Mutating a minibinder against a RidA family protein

The target was a RidA family protein with this sequence: MPADRTPVTAQGAPRPGGPYSHGIRTAGPLLFLAGQVPIDPATNQQVGGPIEQQAGQALENLRTVAAAAGGRLEDAVSVRVFLADMADFPALNEVYRRYFAEPFPARTTIQSNLPGFAVEIDAVIALPPEAT

The binder began as this sequence: QKYDYKGSGKLSEDQFIGEIEMLQMSMKELFKKKDQNNPEHIAIYKEFQKAIVELYELRKKGKFGSDEFYDLADKALNAHKELRDS

The two are predicted to dock like this:
């Protein structure tokens, strides 16, 4: 059975500033993922380069952890993105759209000091209900 | 209607325009941090502004989602990336 995710529509809310929903309602169950940074799991080394490469690695790491719990990254209901430089925000959105689709998760993106990383991302994933 | 921009996740028209608005805000702040007297930076910023003006004119004409509309969005994003990397 698919994970439960319902977007919230609010007529009086501002236009979304990107690939996100104002809110996602869910009955759960929920998986809370720790933030991921651009570390290549095969080498345990930092992935450098432009934001597109670093965000891709962080998102792949989240996908791996979600799958280990029987979840899918595309079933996220909430995502937080921490950028070292907000100038990367448009390119981050471009990469981000490759991992998600409607209904997009609720999302917050802020600038934060990161130790040598361009990005850190965490997520809350809706899981399929347990089969009975 | 949802549009699949560059084969990534589909965006509504409101979501797409929201991304364009955020791109404009980002470009303005980025240009403030660059050498505003550098002719190359000025040219990139003007290229961006031209693409944005033309994009909104196409939207006013009901051309949201056309190939020309998406080509202008690409030009704006590429100008932003070019200034970011300069």

All structures, and every verdict on whether a mutation raised, lowered or preserved binding, were computed rather than measured.

1. The first mutant changed the binder's Gly9 to Glu and Glu19 to Phe. Gly9, in a loop, had no stable contact. Glu19, in helix 1, lay against the target's Gly18, Pro19 and Asn93 and formed a salt bridge with its Arg97. With these mutations in place, the binder was predicted to underperform the parent sequence, here the starting design. It could not be placed reliably on the target. Losing the salt bridge was a plausible cause, though Glu9 may have contributed.

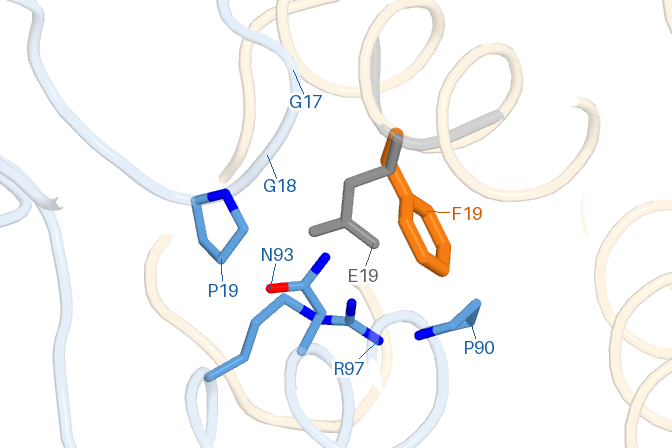
Glu19 to Phe, overlaid on the parent's pose near the target's Pro19, Asn93 and Arg97, with the old side chain gray, the new one orange and target residues blue. Here and below, any dashes link polar atoms that lie close in one sampled model; the text counts only contacts that most of the models share.

2. Next came Lys33 to Arg in the binder's helix 1 and Val53 to Asp in helix 2. Neither original residue touched the target consistently. Once both were made, the modeled interaction was strengthened, and this mutant became the parent sequence. Arg33 formed a salt bridge with the target's Asp85, while Asp53 stayed out of contact. Arginine's long reach and broad charged tip may have made the difference, although neither mutation was tested alone.

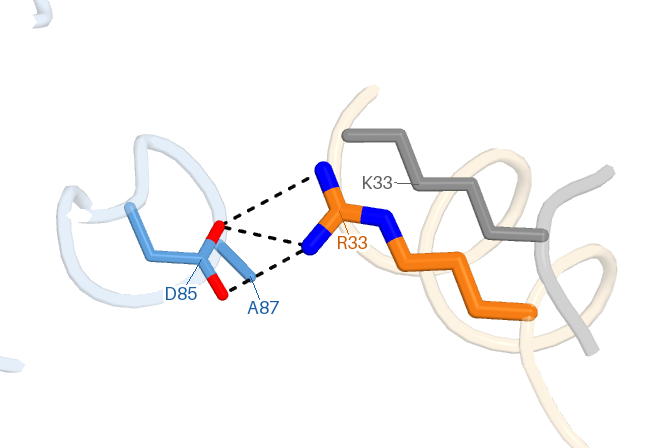
Lys33 to Arg, with the target's Asp85 and Ala87.

3. In helix 1, Glu19 went to Gln and Leu30 to Met. Glu19 had met the target's Pro19 and Arg97, and Leu30 had grazed its Ala87. The predicted outcome was a large loss of binding, with no dependable pose. Glutamine keeps glutamate's shape without its charge, which suggested a role for the salt bridge, but Met30 could have shared the blame.

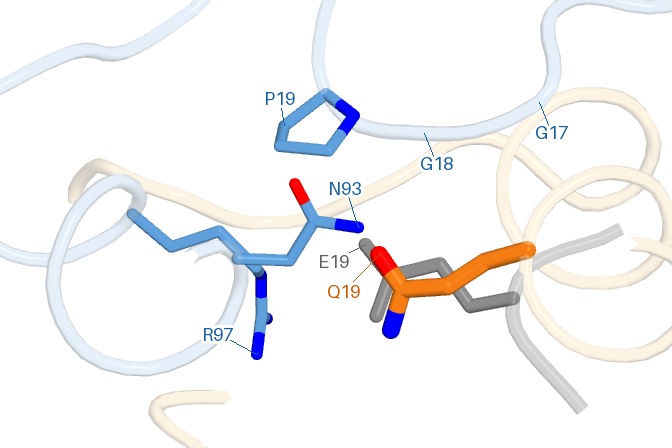
Glu19 to Gln, with the target's Pro19, Asn93 and Arg97.

4. The binder's Asp14, in helix 1 against the target's Arg15, was changed to Ser. When this was modeled, the complex was essentially unaffected, and the parent sequence was kept. Ser14 still rested against Arg15, so a negative charge seemed dispensable here.

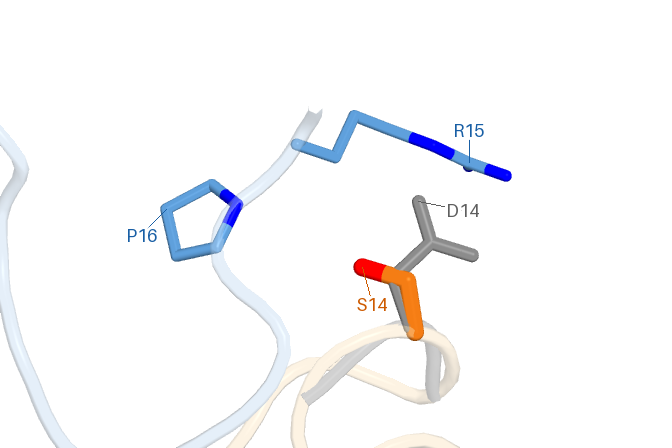
Asp14 to Ser, with the target's Arg15 and Pro16.

5. In helix 3, the binder's Arg84, which formed a salt bridge with the target's Glu52, went to His. With this mutation in place, the binder was predicted to bind less well than the parent sequence, and its position became uncertain. Histidine is shorter and mostly uncharged, so it probably could not maintain the pairing with Glu52.

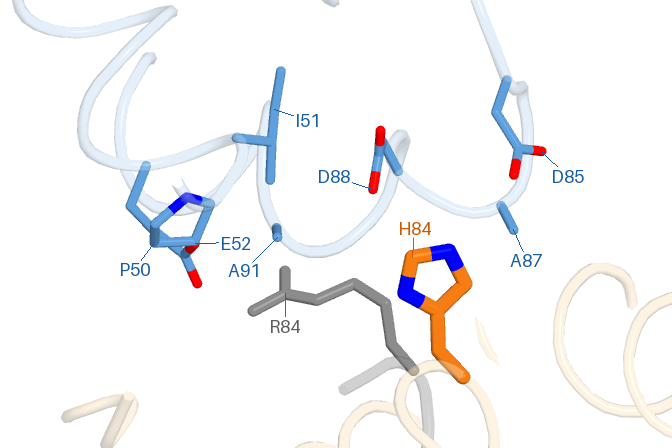
Arg84 to His, with the target's Glu52, Asp88 and Ala91.

6. This mutant combined Tyr3 to Phe, Tyr5 to Phe and Arg84 to Tyr. In the binder's opening loop, Tyr3 had touched the target's Glu94 and hydrogen-bonded to its Arg97, which Tyr5 also contacted. Arg84 had paired with the target's Glu52. Once these were made, the computed interaction was severely undermined, and no convincing arrangement emerged. Removing Tyr3's hydroxyl and Arg84's charge together may have cost polar anchors at separate sites.

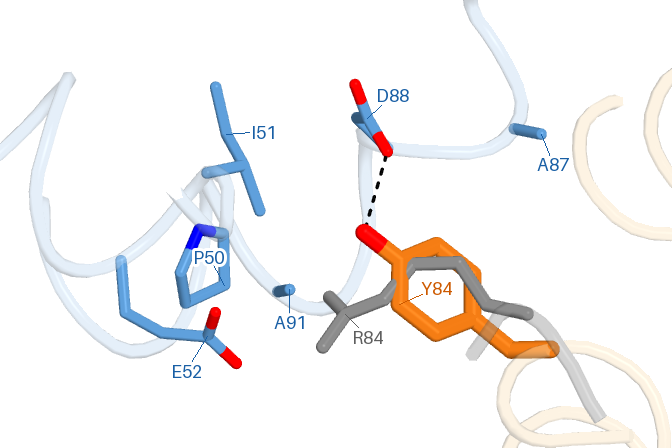
Arg84 to Tyr, with the target's Glu52, Asp88 and Ala91.

7. Here the binder took Lys2 to Ser, Leu30 to Ile and His80 to Tyr. Lys2, in the opening loop, had no lasting contact in the parent sequence. Leu30 had skimmed the target's Ala87, and His80, in helix 3, had leaned on its Pro90. The outcome was a large predicted gain in binding, and all three mutations were carried forward. Tyr80 covered the target's Pro90 and Ala91 and hydrogen-bonded to its Ala87 backbone. The binder's Ile30 and Ser26 settled against that alanine, while its Leu77 left Pro90 and Ser2 made no contact. A closer fit around this small, nonpolar patch was the likely explanation.

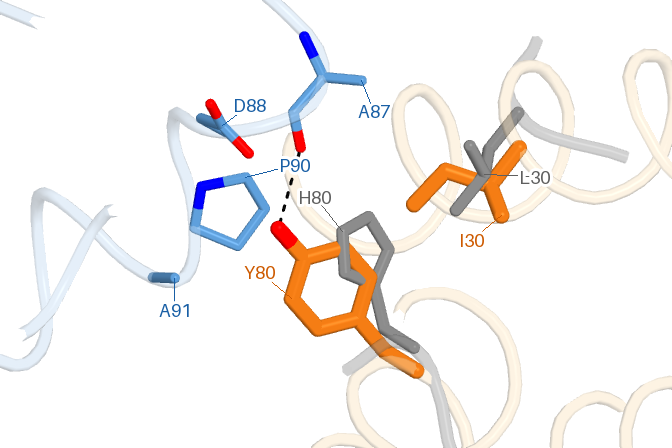
His80 to Tyr and Leu30 to Ile, with the target's Ala87, Pro90 and Ala91.

8. The binder's Gln15, in helix 1, went to Leu, and Lys81, in helix 3, to Asn. Gln15 had touched the target's Pro16 and Gly18 and hydrogen-bonded to the Gly18 backbone and Glu102. Lys81 had formed a salt bridge with the target's Glu94. When the pair was modeled, the complex was strongly destabilized. Leu15 lay against the target's Pro16, Glu102 and Phe104, but Asn81 reached nothing, and nearby contacts were reshuffled. The added nonpolar contact apparently could not repay the lost hydrogen bonds and salt bridge.

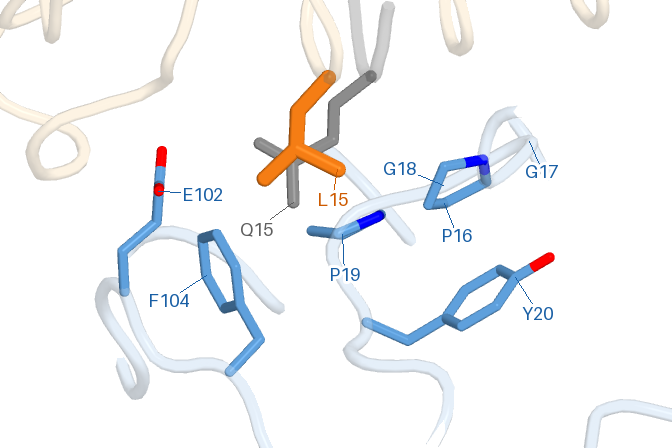
Gln15 to Leu, with the target's Pro16, Gly18, Glu102 and Phe104.

9. The next mutant carried Ser8 to Asp, Glu19 to Asp and Arg33 to His. The loop residue Ser8 had touched the target's Arg97, and Arg33 had paired with its Asp85. Glu19 had bridged to Arg97, contacted the target's Pro19 and Asn93, and shared a backbone hydrogen bond with its Gly17. With these in place, the binder was predicted to fall far short of the parent sequence, and it found no reliable position. Aspartate keeps the charge with less reach, and histidine largely gives up both, so both salt bridges may have suffered.

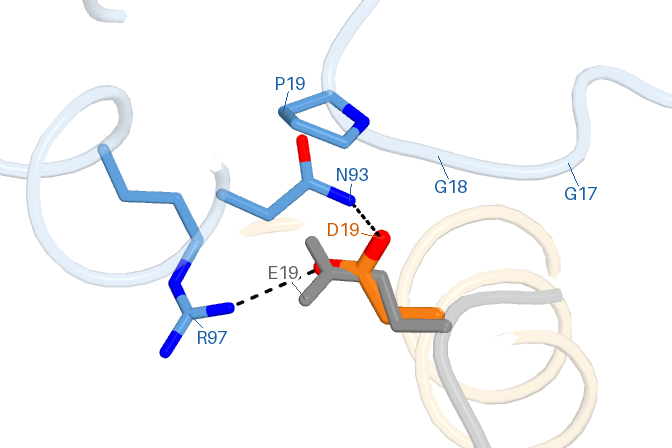
Glu19 to Asp, with the target's Gly17, Pro19, Asn93 and Arg97.

10. The binder then took Ser8 to Gln, Glu21 to Asp and Tyr80 to His. Ser8 had contacted the target's Arg97, Tyr80 its Ala87, Pro90 and Ala91, and Glu21, in helix 1, nothing consistently. Once these were made, the modeled interaction was greatly weakened. Gln8 only brushed Arg97, Asp21 stayed clear, and His80 kept just Pro90. The binder's Ser26 now hydrogen-bonded to the Ala87 backbone, and its Glu19 fitted less closely against Arg97. This supported a role for tyrosine's longer reach, without isolating it.

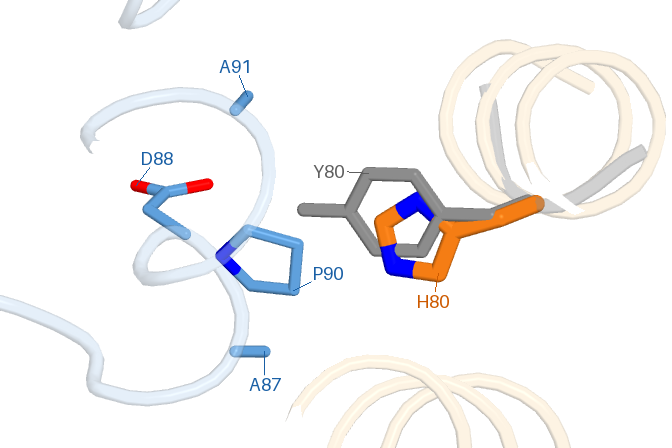
Tyr80 to His, with the target's Ala87, Pro90 and Ala91.

11. The binder's Met22 went to Phe and Arg84 to Lys. Met22, in helix 1, had nestled against the target's Phe89 and Pro90, and Arg84 had bridged to its Glu52. The computed outcome was a large loss of binding. Phe22 kept Phe89 but lost Pro90, and Lys84 switched to the target's Asp88. A rigid ring may have fitted worse than flexible methionine, and positive charge alone did not preserve the Glu52 pairing.

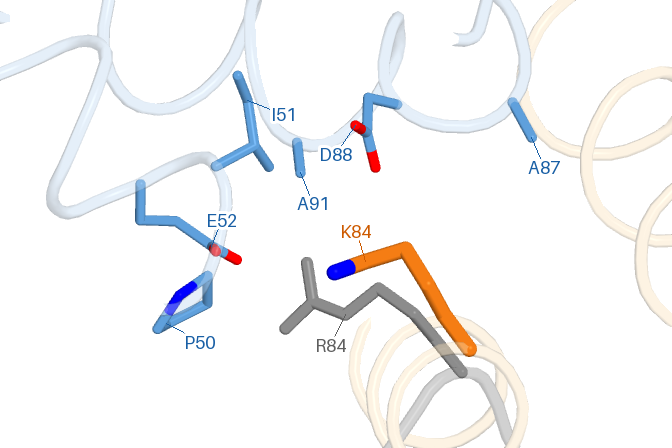
Arg84 to Lys, with the target's Glu52 and Asp88.

12. The binder's Gly18, in helix 1 and only lightly touching the target's Gly17, was changed to Ile. When this was modeled, the complex was sharply destabilized. Ile18 pressed against Gly17, but the binder's Leu11 lost the target's Pro19 and Phe104, and its Gln15 lost the hydrogen bond to the target's backbone. The branched side chain probably wedged the helix away from a loop that glycine had let it approach closely.

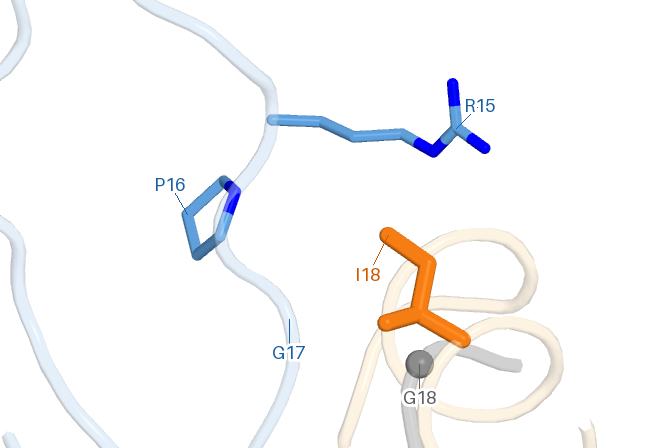
The binder's Gly18 to Ile, with the target's Arg15, Pro16 and Gly17.

13. This mutant combined Gly7 to Lys, Glu19 to Leu and Glu21 to Trp. The loop residue Gly7 had grazed the target's Arg97, Glu19 had bridged to it beside the target's Pro19 and Asn93, and Glu21 had no regular partner. With these in place, the binder was predicted to perform far below the parent sequence and could not be positioned with confidence. Removing an acid and adding a lysine near Arg97 probably made that site less welcoming, though the bulky tryptophan might also have interfered.

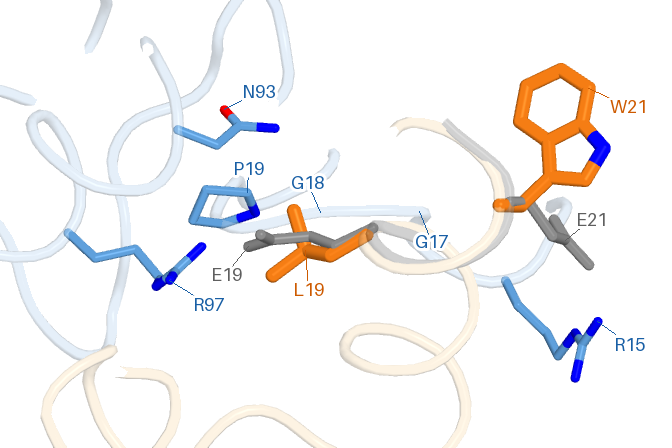
Glu19 to Leu and Glu21 to Trp, overlaid on the parent's pose near the target's Arg15, Pro19 and Arg97.

14. The binder's Asp14 went to Pro and Arg84 to Tyr. In this parent sequence they formed salt bridges with the target's Arg15 and Glu52, respectively. Once both were made, the predicted interaction was badly undermined, leaving no trustworthy pose. Serine had been tolerated at position 14, so proline's strain on the helix and the loss of Arg84 were likelier causes than the missing acid.

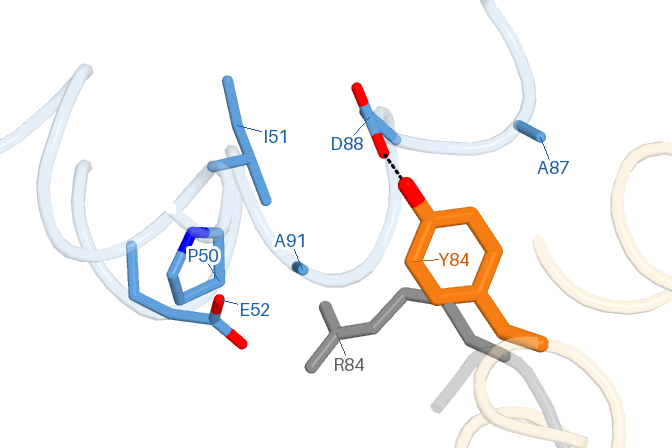
Arg84 to Tyr, with the target's Glu52, Ala87 and Asp88.

15. The binder's Ser26, in helix 1 against the target's Ala87 and Pro90, went to Ala. The outcome was a predicted gain in binding, and this mutant became the parent sequence. Ala26 kept the same neighbors, so no new contact explained the gain. Alanine favors helices and presumably suited this nonpolar spot better than a hydroxyl did.

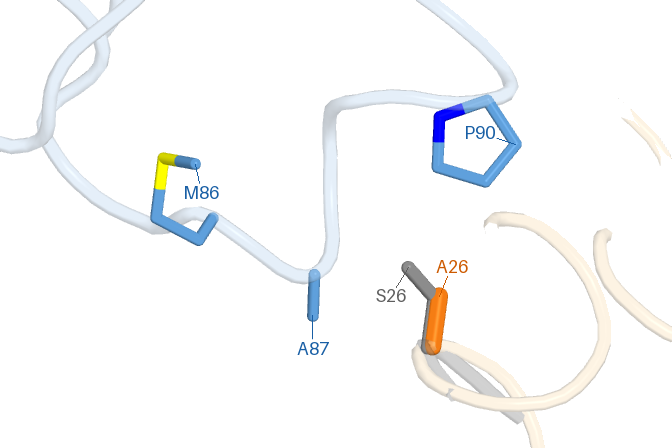
Ser26 to Ala, with the target's Ala87 and Pro90.

16. The binder's Leu11, a loop residue lying against the target's Pro19, Arg97 and Phe104, was changed to Asn. When this was modeled, the complex became much less stable. Asn11 held no contact, and the interface shifted: the binder's Gln15 lost its hydrogen bond to the target's Glu102, and its Glu19 lost the backbone bond to the target's Gly17. A few contacts appeared elsewhere, but leucine had apparently been a hydrophobic anchor that a polar amide could not replace.

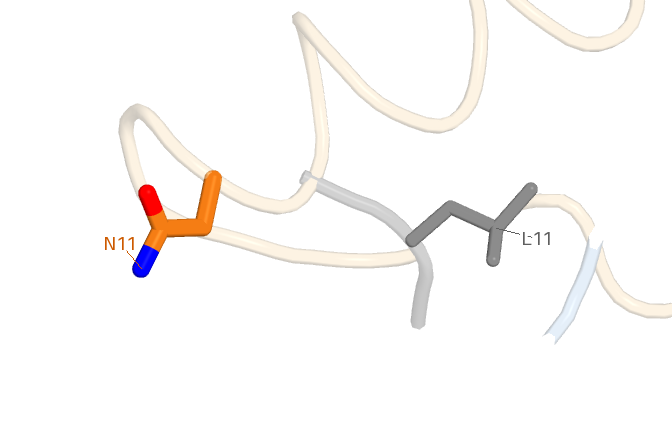
Leu11 to Asn, with the old binder overlaid on the new pose and no target residue near enough to draw.

17. The binder's Lys81, salt-bridged to the target's Glu94, went to Met. With this mutation in place, the binder was predicted to underperform the parent sequence. Met81 merely skimmed the target's Glu52, and the binder's Glu19 now sat near the like-charged Glu94. Methionine has similar length, so lysine's charge probably mattered, both pairing with Glu94 and offsetting that repulsion.

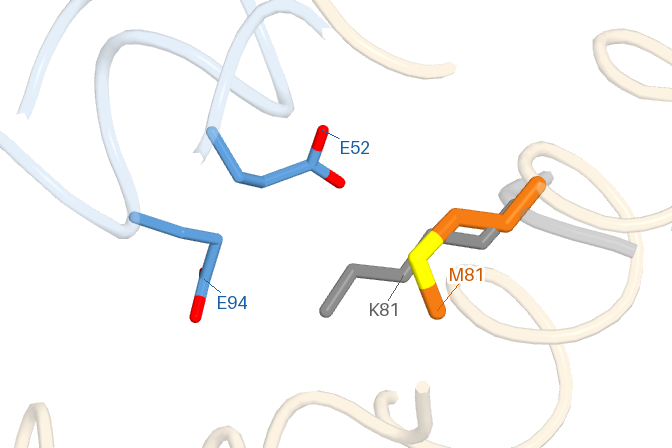
Lys81 to Met, with the target's Glu52 and Glu94.

18. The binder took Gly18 to Leu, Tyr80 to Arg and Arg84 to Asn. Gly18 had grazed the target's Gly17, Tyr80 had engaged its Ala87, Pro90 and Ala91, and Arg84 had paired with its Glu52. Once these were made, the computed interaction was greatly weakened, with no credible placement. Crowding at position 18, the missing ring and the lost salt bridge could each have contributed.

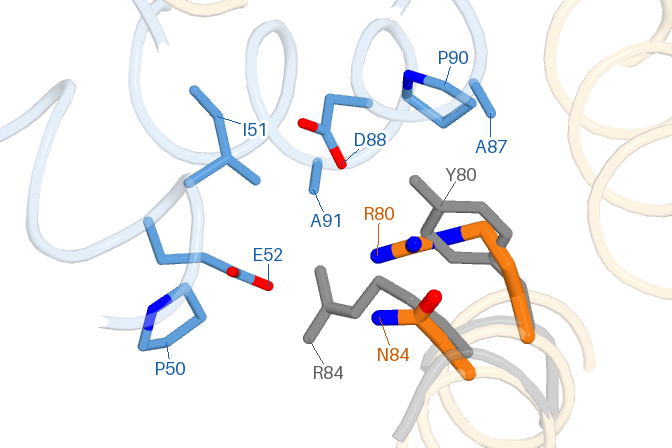
Tyr80 to Arg and Arg84 to Asn, overlaid on the parent's pose near the target's Glu52, Ala87 and Pro90.

The best design was mutant 15, which had a confidently modeled interface and was predicted to bind far better than the start. It carried Lys2 to Ser, Ser26 to Ala, Leu30 to Ile, Lys33 to Arg, Val53 to Asp and His80 to Tyr.

Its sequence was: QSYDYKGSGKLSEDQFIGEIEMLQMAMKEIFKRKDQNNPEHIAIYKEFQKAIDELYELRKKGKFGSDEFYDLADKALNAYKELRDS

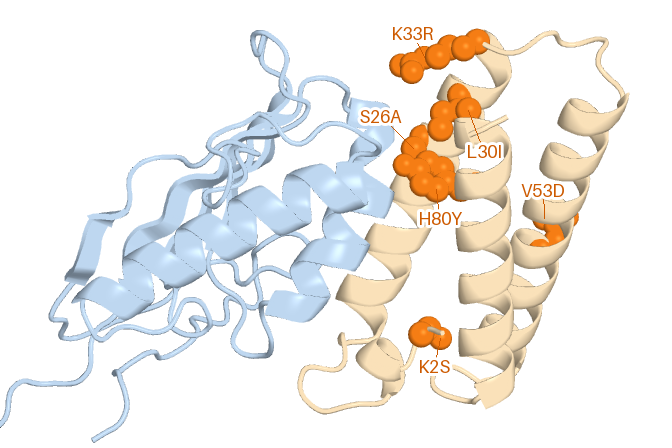
The final complex, with the target pale blue, the binder pale orange and side chains that differ from the start as orange spheres.

So what did this target want? The predictions favored a close nonpolar fit over its Ala87, Phe89, Pro90 and Ala91, supplied by the binder's Met22, Leu23, Ala26, Ile30 and Tyr80, with the tyrosine also bonding to the target's backbone. At the target's loop from Pro16 to Pro19, they favored a hydrophobic anchor at binder position 11, a hydrogen-bonding glutamine at 15 and the room left by glycine at 18.

Around these patches, they favored long, complementary charges: the binder's Glu19, Arg33, Lys81 and Arg84 facing the target's Arg97, Asp85, Glu94 and Glu52, respectively. The evidence was most direct for Lys81 and Arg84, since Glu19 and Arg33 only ever changed alongside other residues. Binder position 14 tolerated serine, but the predictions argued against bulk at 18, a polar residue at 11, and shortening or neutralizing the side chains in those salt bridges.